The target is an N-acetyltransferase 9-like protein from Mortierella, possibly a single domain of it.

Target sequence: MRTNERTVLVGDKCVLVPYLKRHVDHYNKWMQSPELLEMTASEPLTLEEEYEMQESWRVDENKCTFIILAKENPELEITAENALAQKMVGDVNLFFNDHDDPHSAEIEIMIAEPSYRRKGMGLEAIRMMITYAYESLGTKRITAKISTENEGSIQLFLTQLGFNQIGYSQIFEEVTLERILSSRSASPSPTKPSQDPTDENKGEAFQVEDNDGDFGQPVLTQARFETLELNPEDLDHN

The starting design is a 76-residue helical minibinder: MSEKEKERRKLEIAFISEISKLEARYDITQDMLDSPEGGSLSSAERLSLYREAKRLTKKMDRAYEKFELRMEEFRQ

Predicted complex (target, then binder):
């Protein structure tokens, strides 16, 4: 998506960066894994084909992709100059694939590096993506499809991400989870970012306070993060 | 109708619903490839659409396979 092509989101555990040509070699290696190909219903590509695919994803307005980088040194301040040097561990995607609702997206996440699974990396990345989707993409609804075998992820989405179950596929043995995005705060809702997300001094961390009165659910699904912009030289799409 | 027959019908309805959704998405993808505007797509854009069509075909094949395995439970 061109909208996020220079956007960096800096969290506590991870840094979300655009999917760039520098990531393609490592991404292509992940996409040779039979396990990951099955999980994504994908076919392996040649490296040349993967580079062409990356360009297609960069310009597709129905697909928002961030690469998930791990912050291995918590003391390091992340800047536009060092963000891309962090360890590549996965990706998180929004697919605007509901033709009847252009404000609805399906979220998918892959922590491809096994040593980074089940360490809260995915939880933070999902929270940051949901917050970005609401603030910058005008997204009002997020869905997730999760295998019934992955009870840990189902409980994470239900109890920590504010999703509700809306369906079940007997054929795929999957639940469909949904979250309606709103300010839901009884306090003044955070003002919308400027109409140009690239012109603010920094994205103020968009944080919704604990909202005990709103359906009795705590609002823990919006992430606090800093927003940075990559230098044009680092985009490598020339 | 027995409980087993009710469950079988429920599974048949679920299969038809899932397949219909996948076929609709596949048809949209093919229409984009076959449209007059499809001739103006870059090779990268065409590759992305071909990969999506293959991904949808793989999901439909998997749905058919799972459906047949589950239907065997009702024939015994």
């Amino acid at each position: 998506m061109r909208t996020n092509e220079r956007t960096v989101l800096v969290g506590d555990k991870c840094v979300l960066v655009p999917y760039l040509k520098r990531h393609v070699d490592h991404y292509n290696k992940w996409m040779q894994s039979p396990e990951l190909l099955e999980m994504t219903a994908s076919e392996p590509l040649t490296l040349e084909e993967e580079y062409e695919m990356q360009e297609s994803w960069r310009v597709d307005e129905n697909k928002c992709t961030f690469i998930i980088l791990a912050k291995e040194n918590p003391e390091l301040e992340i800047t536009a100059e060092n963000a891309l040097a962090q360890k590549m561990v996965g990706d998180v995607n929004l697919f605007f694939n509901d033709h009847d609702d252009p404000h609805s997206a399906e979220i998918e996440i892959m922590i491809a590096e096994p040593s980074y699974r089940r360490k809260g990396m995915g939880l933070e990345a999902i929270r940051m993506m949901i917050t970005y989707a609401y603030e910058s993409l005008g997204t009002k609804r997020i869905t997730a499809k999760i295998s019934t075998e992955n009870e840990g992820s189902i409980q994470l989405f239900l109890t920590q991400l504010g999703f509700n179950q809306i369906g079940y596929s007997q054929i795929f043995e999957e639940v469909t989870l949904e979250r309606i995005l709103s300010s839901r705060s009884a306090s003044p809702s955070p003002t919308k970012p400027s109409q140009d997300p690239t012109d603010e001094n920094k994205g103020e961390a968009f944080q919704v306070e604990d909202n005990d009165g709103d359906f009795g659910q705590p609002v823990l699904t919006q992430a606090r993060f800093e927003t940075l912009e990559l230098n044009p030289e680092d985009l490598d799409h020339n | 109708m027995s409980e087993k027959e009710k469950e079988r019908r429920k599974l048949e309805i679920a299969f038809i619903s899932e397949i219909s959704k996948l076929e609709a998405r596949y048809d949209i993808t093919q229409d984009m490839l076959d449209s007059p505007e499809g001739g103006s797509l870059s090779s990268a854009e065409r590759l992305s659409l071909y990969r999506e069509a293959k991904r949808l075909t793989k999901k439909m094949d998997r749905a058919y396979e799972k459906f047949e395995l589950r239907m065997e439970e009702f024939r015994q």

The site spans an acidic helix and the loop before it, around target Leu45 and Met53, and a strand-and-loop segment from Ser169 to Glu174, with His99 and Lys145 nearby. The binder meets it with its first and third helices. All structures here are computed, and the effect of each mutation is inferred from those predictions rather than measured.

## Design 1: Glu18→Gln and Ala63→Glu

Binder Glu18 hydrogen-bonds to target Ser169 and rests against Ile171 and Phe172, while binder Ala63 also touches Phe172. Predicted binding moves downward, and the starting design remains the current lead. No reliable pose emerges. Losing the charge at 18 or placing one beside the aromatic ring could each be responsible.

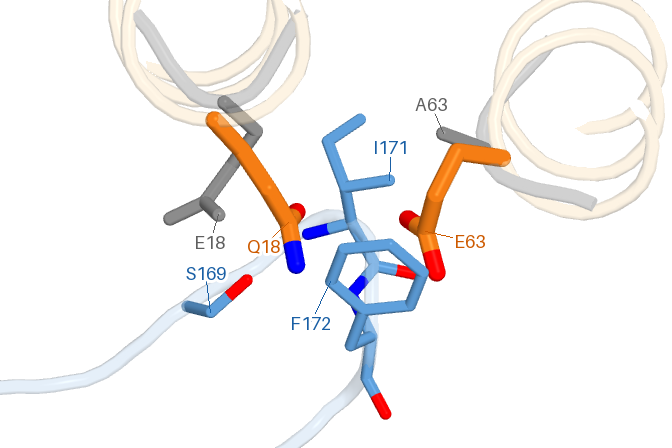
Glu18→Gln and Ala63→Glu laid onto the earlier pose near target Ser169, Ile171 and Phe172, with old side chains gray, new ones orange and target residues blue. Dashes in these pictures mark polar contacts in a single prediction; some don't hold up in repeat predictions, and the text doesn't count them.

## Design 2: Leu11→Trp and Arg51→Tyr

Binder Leu11 touches target Gln170. Binder Arg51 lies against target Leu45 and Met53 and forms a salt bridge with Glu50. With these mutations, the complex is predicted to form more readily, and both enter the current lead. Trp11 reaches Ile171 as well as Gln170, while Tyr51 keeps Met53 but gives up the salt bridge. Either ring may help by covering nonpolar surface.

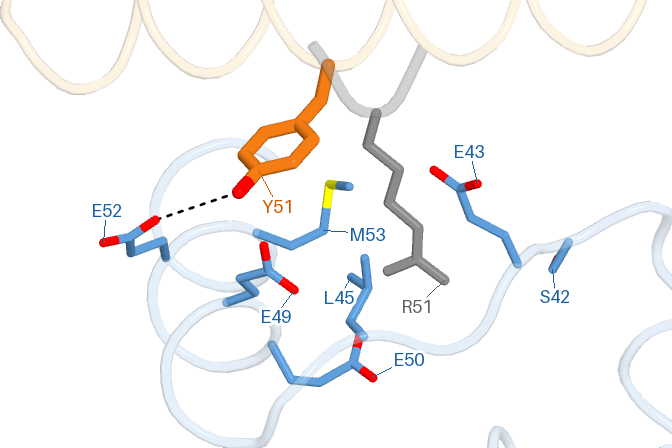
Arg51→Tyr among target Glu43, Leu45, Glu50 and Met53.

## Design 3: Leu22→Tyr and Arg25→Asn

Binder Leu22 touches target Phe172, and binder Arg25 sits near the similarly charged target Lys145. The pair renders the binder less potent in the prediction and is dropped. Tyr22 still meets Phe172, Asn25 only grazes target His99, and binder Ile28 loses His99. Any relief of repulsion is apparently outweighed by a poorer fit.

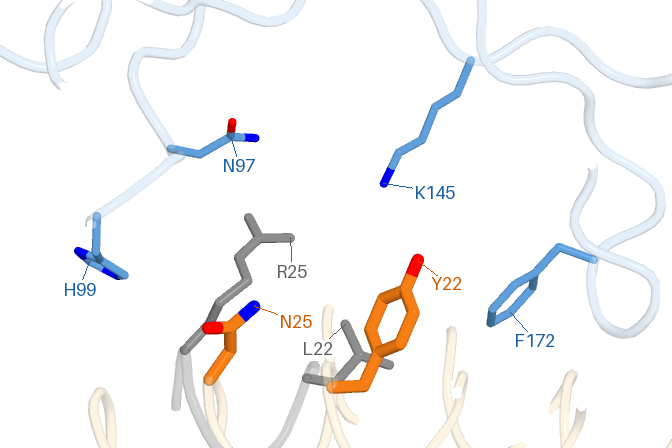
Leu22→Tyr and Arg25→Asn near target His99, Lys145 and Phe172.

## Design 4: Glu18→Gly and Ser48→Glu

Binder Glu18 contacts target Ser169, Ile171 and Phe172, and binder Ser48 hydrogen-bonds to target Asp60. Modelled with the target, this variant is a much weaker binder, so the current lead stands. Its pose is uncertain. Glycine removes a side chain and can loosen a helix, while Glu48 would bring negative charge toward Asp60.

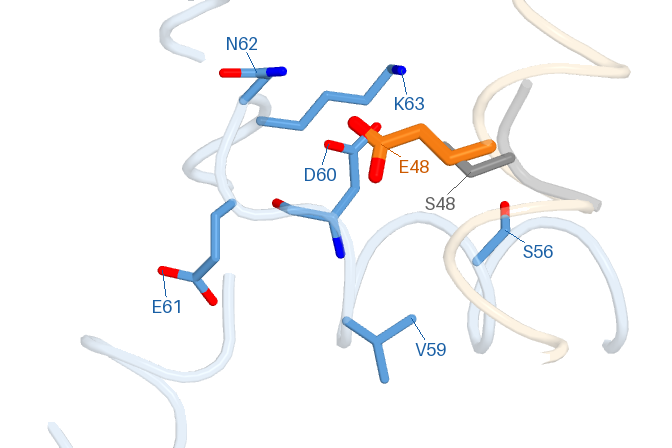
Ser48→Glu laid onto the earlier pose near target Ser56, Asp60 and Lys63.

## Design 5: Ala14→Glu

Binder Ala14 only brushes target Gln170 and Ile171. Predicted binding shows no clear movement, and the mutation is not kept. Glu14 hydrogen-bonds to target Ser169, Gln170 and the backbone of Gln170 and Ile171, but binder Glu18, Ile28 and Ser48 lose contacts. Those losses, or the cost of stripping water from a carboxylate, may cancel the gain.

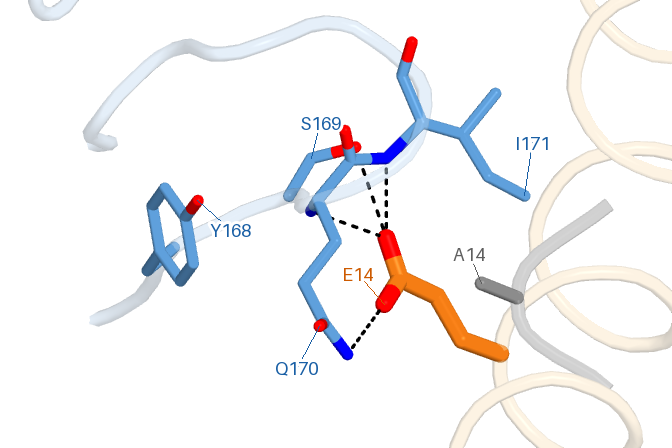
Ala14→Glu beside target Ser169, Gln170 and Ile171.

## Design 6: Lys10→Tyr and Glu18→Lys

Binder Lys10 grazes target Gln170, and binder Glu18 retains its contacts with Ser169, Ile171 and Phe172. Upon mutation, the modelled complex forms far less readily, and neither change is kept. The model cannot place the binder with confidence. Charge reversal at the better-connected position 18 is the likelier cause, though it is not isolated.

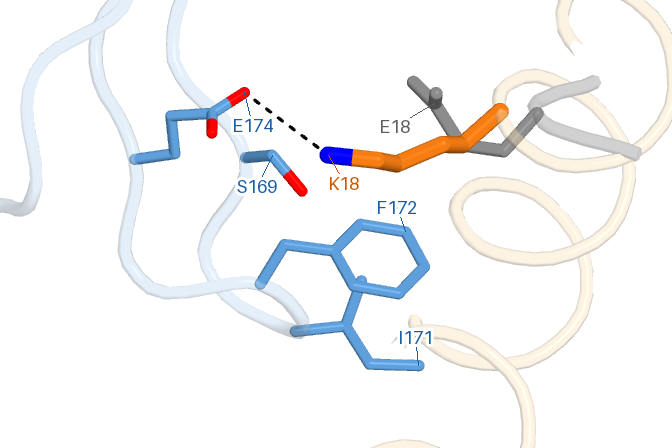
Glu18→Lys near target Ser169, Ile171, Phe172 and Glu174.

## Design 7: Leu47→Ala and Lys66→Glu

Binder Leu47 rests on target Glu52 and Ser56, and binder Lys66 lies along target Ile171 and Phe172. These mutations lower predicted potency and are discarded. Ala47 retains only a trace of contact with Ser56, as does Glu66 with Ile171. Both shorter side chains probably cover too little, and Glu66 adds negative charge near an acidic stretch.

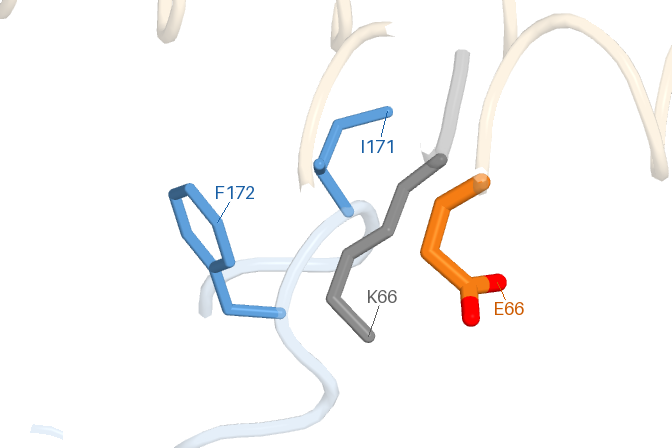
Lys66→Glu beside target Ile171 and Phe172.

## Design 8: Leu47→Phe and Arg55→Ala

Binder Leu47 again starts against target Glu52 and Ser56, while binder Arg55 has no consistent partner. The modelled variant is a stronger binder and becomes the current lead. Phe47 settles against target Leu45, Glu49 and Met53, and binder Ala44 now meets Glu52, Glu55 and Ser56. Ala55 makes no steady contact, so the ring's nonpolar packing is the plausible source of the gain, though the mutations are not tested separately.

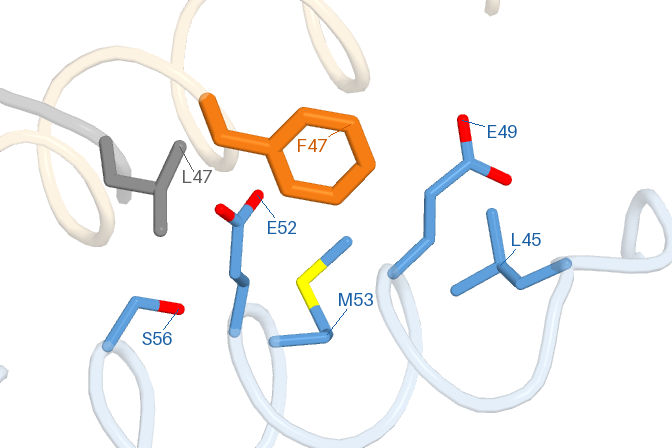
Leu47→Phe among target Leu45, Glu49, Glu52 and Met53.

## Design 9: Ala14→Leu and Phe47→Trp

Binder Ala14 skims target Gln170 and Ile171, and binder Phe47 sits against Leu45, Glu49 and Met53. Predicted binding falls sharply, leaving the current lead unchanged. Leu14 hardly reaches Gln170. Trp47 leaves phenylalanine's partners to pack against and hydrogen-bond to target Glu52, suggesting that indole is too large for that spot.

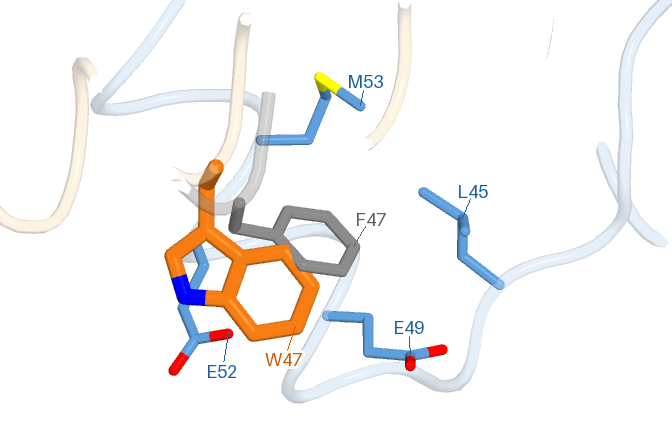
Phe47→Trp near target Leu45, Glu49, Glu52 and Met53.

## Design 10: Ala14→Glu and Lys59→Arg

Binder Ala14 has only its faint contacts with target Gln170 and Ile171, and binder Lys59 touches target Phe172. With both mutated, the complex is expected to form more readily, and this becomes the current lead. Glu14 repeats its hydrogen bonds from design 5, taking over Ser169 from binder Glu18. Arg59 keeps Phe172 and forms a salt bridge with target Glu174, despite nearby Lys145, while binder Lys66 pairs with Glu173. Glu14 alone was neutral on an earlier lead, which points to Arg59 or the combination.

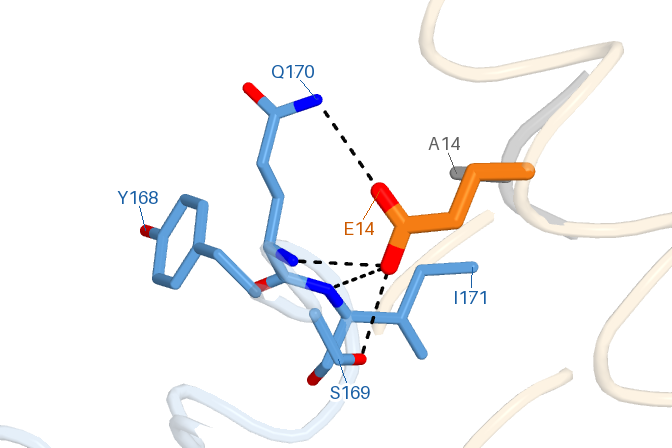
Ala14→Glu alongside target Tyr168, Ser169, Gln170 and Ile171.

## Design 11: Ala44→Gly and Lys58→Leu

Binder Ala44 nestles against target Glu52, Glu55 and Ser56, and binder Lys58 forms a salt bridge with target Glu43. The mutations leave the binder less potent in the model and are not retained. Gly44 scarcely meets the helix, and Leu58 touches Glu43 without pairing with its charge. Either loss could explain the decline.

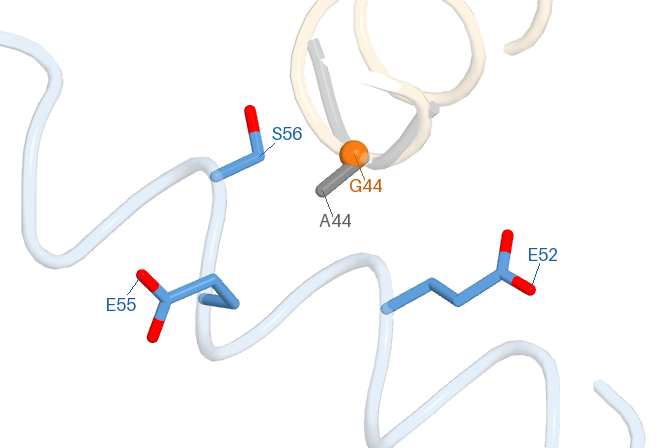
Ala44→Gly facing target Glu52, Glu55 and Ser56.

## Design 12: Ile28→Arg and Ser48→Gly

Binder Ile28 now lacks a steady partner, while binder Ser48 hydrogen-bonds to target Ser56 and Lys63. The modelled variant binds more strongly, and both mutations join the current lead. Arg28 reaches target His99, whereas Gly48 merely brushes Ser56. Serine's hydrogen bonds are evidently dispensable here, and the gain may come from arginine's reach, a closer approach at 48, or both.

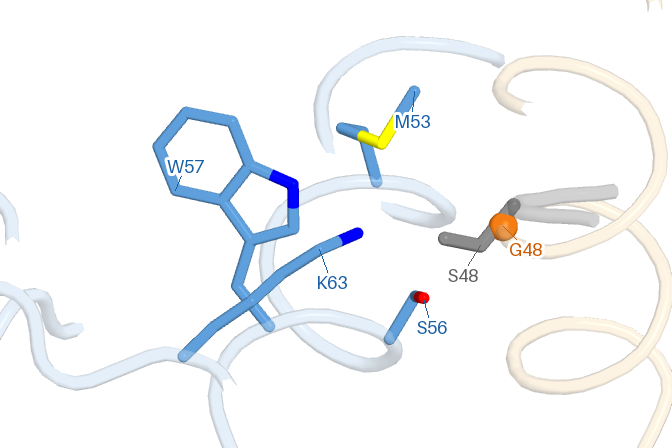
Ser48→Gly near target Met53, Ser56, Trp57 and Lys63.

## Design 13: Glu18→Phe and Gly48→Met

Binder Glu18 now touches only target Phe172, and binder Gly48 lies lightly against Ser56. Predicted binding drops steeply, with no dependable pose, and the current lead holds. Either bulky side chain could crowd the interface. Every replacement of Glu18 has left the pose uncertain, although each came with a second mutation.

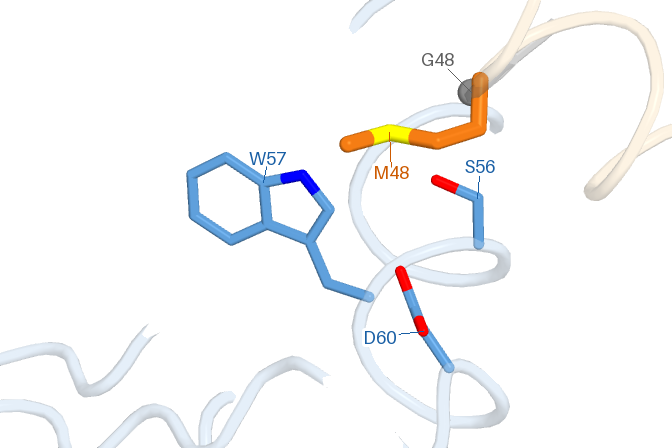
Gly48→Met near target Ser56, Trp57 and Asp60.

## Design 14: Phe67→Thr

Binder Phe67, originally against target Ile171, no longer makes a steady contact. Upon this mutation, the predicted complex forms more readily, giving a new current lead. Thr67 only grazes Ile171, while binder Trp11 loses its hydrogen bond to Gln170 and Glu14 its packing there. The gain belongs to this mutation, but the contacts do not explain it.

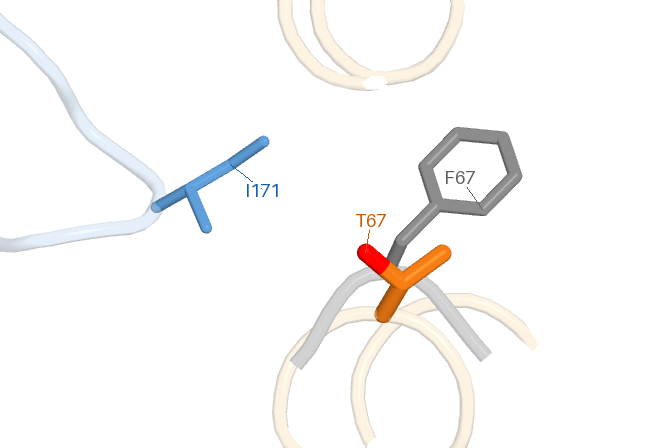
Phe67→Thr beside target Ile171.

## Design 15: Trp11→Ser and Arg59→Trp

Binder Trp11 covers target Gln170 and Ile171, and binder Arg59 touches Phe172 and pairs with Glu174. The mutations render the binder far less potent in the prediction and are set aside. Ser11 offers only a hydrogen bond to Gln170, Trp59 keeps Phe172 without the salt bridge, and binder Glu14 loses Ser169. Weakening both sides of this target segment probably accounts for the large drop.

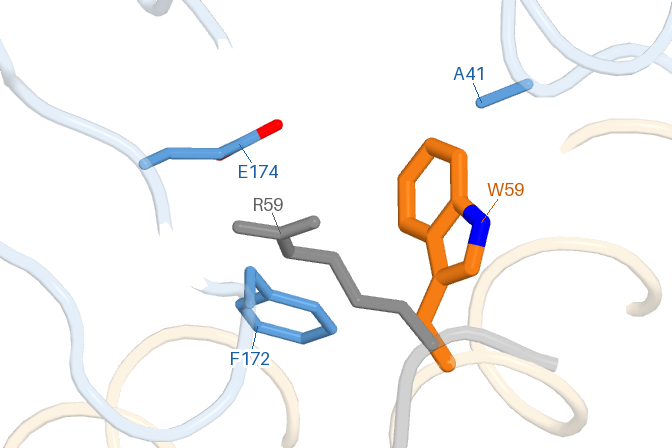
Arg59→Trp near target Ala41, Phe172 and Glu174.

## Design 16: Lys10→Asp and Glu45→Tyr

Binder Lys10 is in faint contact with target Gln170, and binder Glu45 touches target Val59. The modelled variant is seemingly no different as a binder, and neither mutation is kept. Asp10 remains peripheral. Tyr45 adds target Asp60, but binder Ser43 and Ala44 lose hydrogen bonds to Glu52, which may offset it.

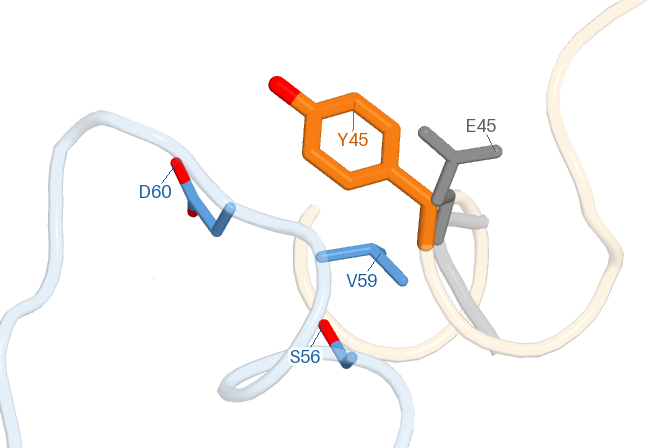
Glu45→Tyr near target Ser56, Val59 and Asp60.

## The final design

Design 14 is the best overall, with a confidently modelled interface and much stronger predicted binding than the start. It carries Leu11→Trp, Ala14→Glu, Ile28→Arg, Leu47→Phe, Ser48→Gly, Arg51→Tyr, Arg55→Ala, Lys59→Arg and Phe67→Thr.

Final sequence: MSEKEKERRKWEIEFISEISKLEARYDRTQDMLDSPEGGSLSSAERFGLYYEAKALTKRMDRAYEKTELRMEEFRQ

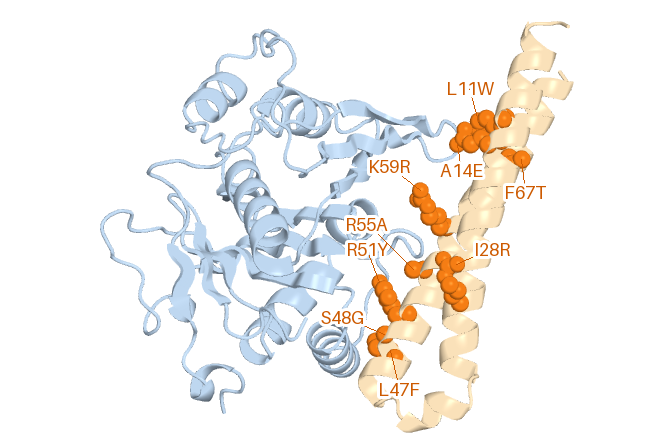
The final complex, with the target pale blue, the binder pale orange and side chains that differ from the start as orange spheres.

## What this target wants

Along target Ser169 to Glu174, the predictions favor a large aromatic at binder position 11, with Phe15 beside it on Ile171, and retention of Glu18. Glu14 supplies hydrogen bonds, though it brought no predicted gain alone. Long, positive side chains at binder 59, 62 and 66 can lie along target Ile171 or Phe172, with Arg59 and Lys66 also pairing with Glu174 and Glu173. Threonine is preferred to phenylalanine at binder 67.

Around target Leu45 and Met53, the predictions favor binder Phe47 and Tyr51, with small residues at 44 (alanine) and 48 (glycine) facing the helix. Binder Lys58 complements target Glu43, and Arg28 reaches His99.

The predictions argue against replacing binder Glu18, shrinking 11 or 44, using alanine or tryptophan at 47, enlarging 48, or removing positive charge from 58, 59 or 66. These cautions all rest on paired mutations, so their individual effects remain uncertain.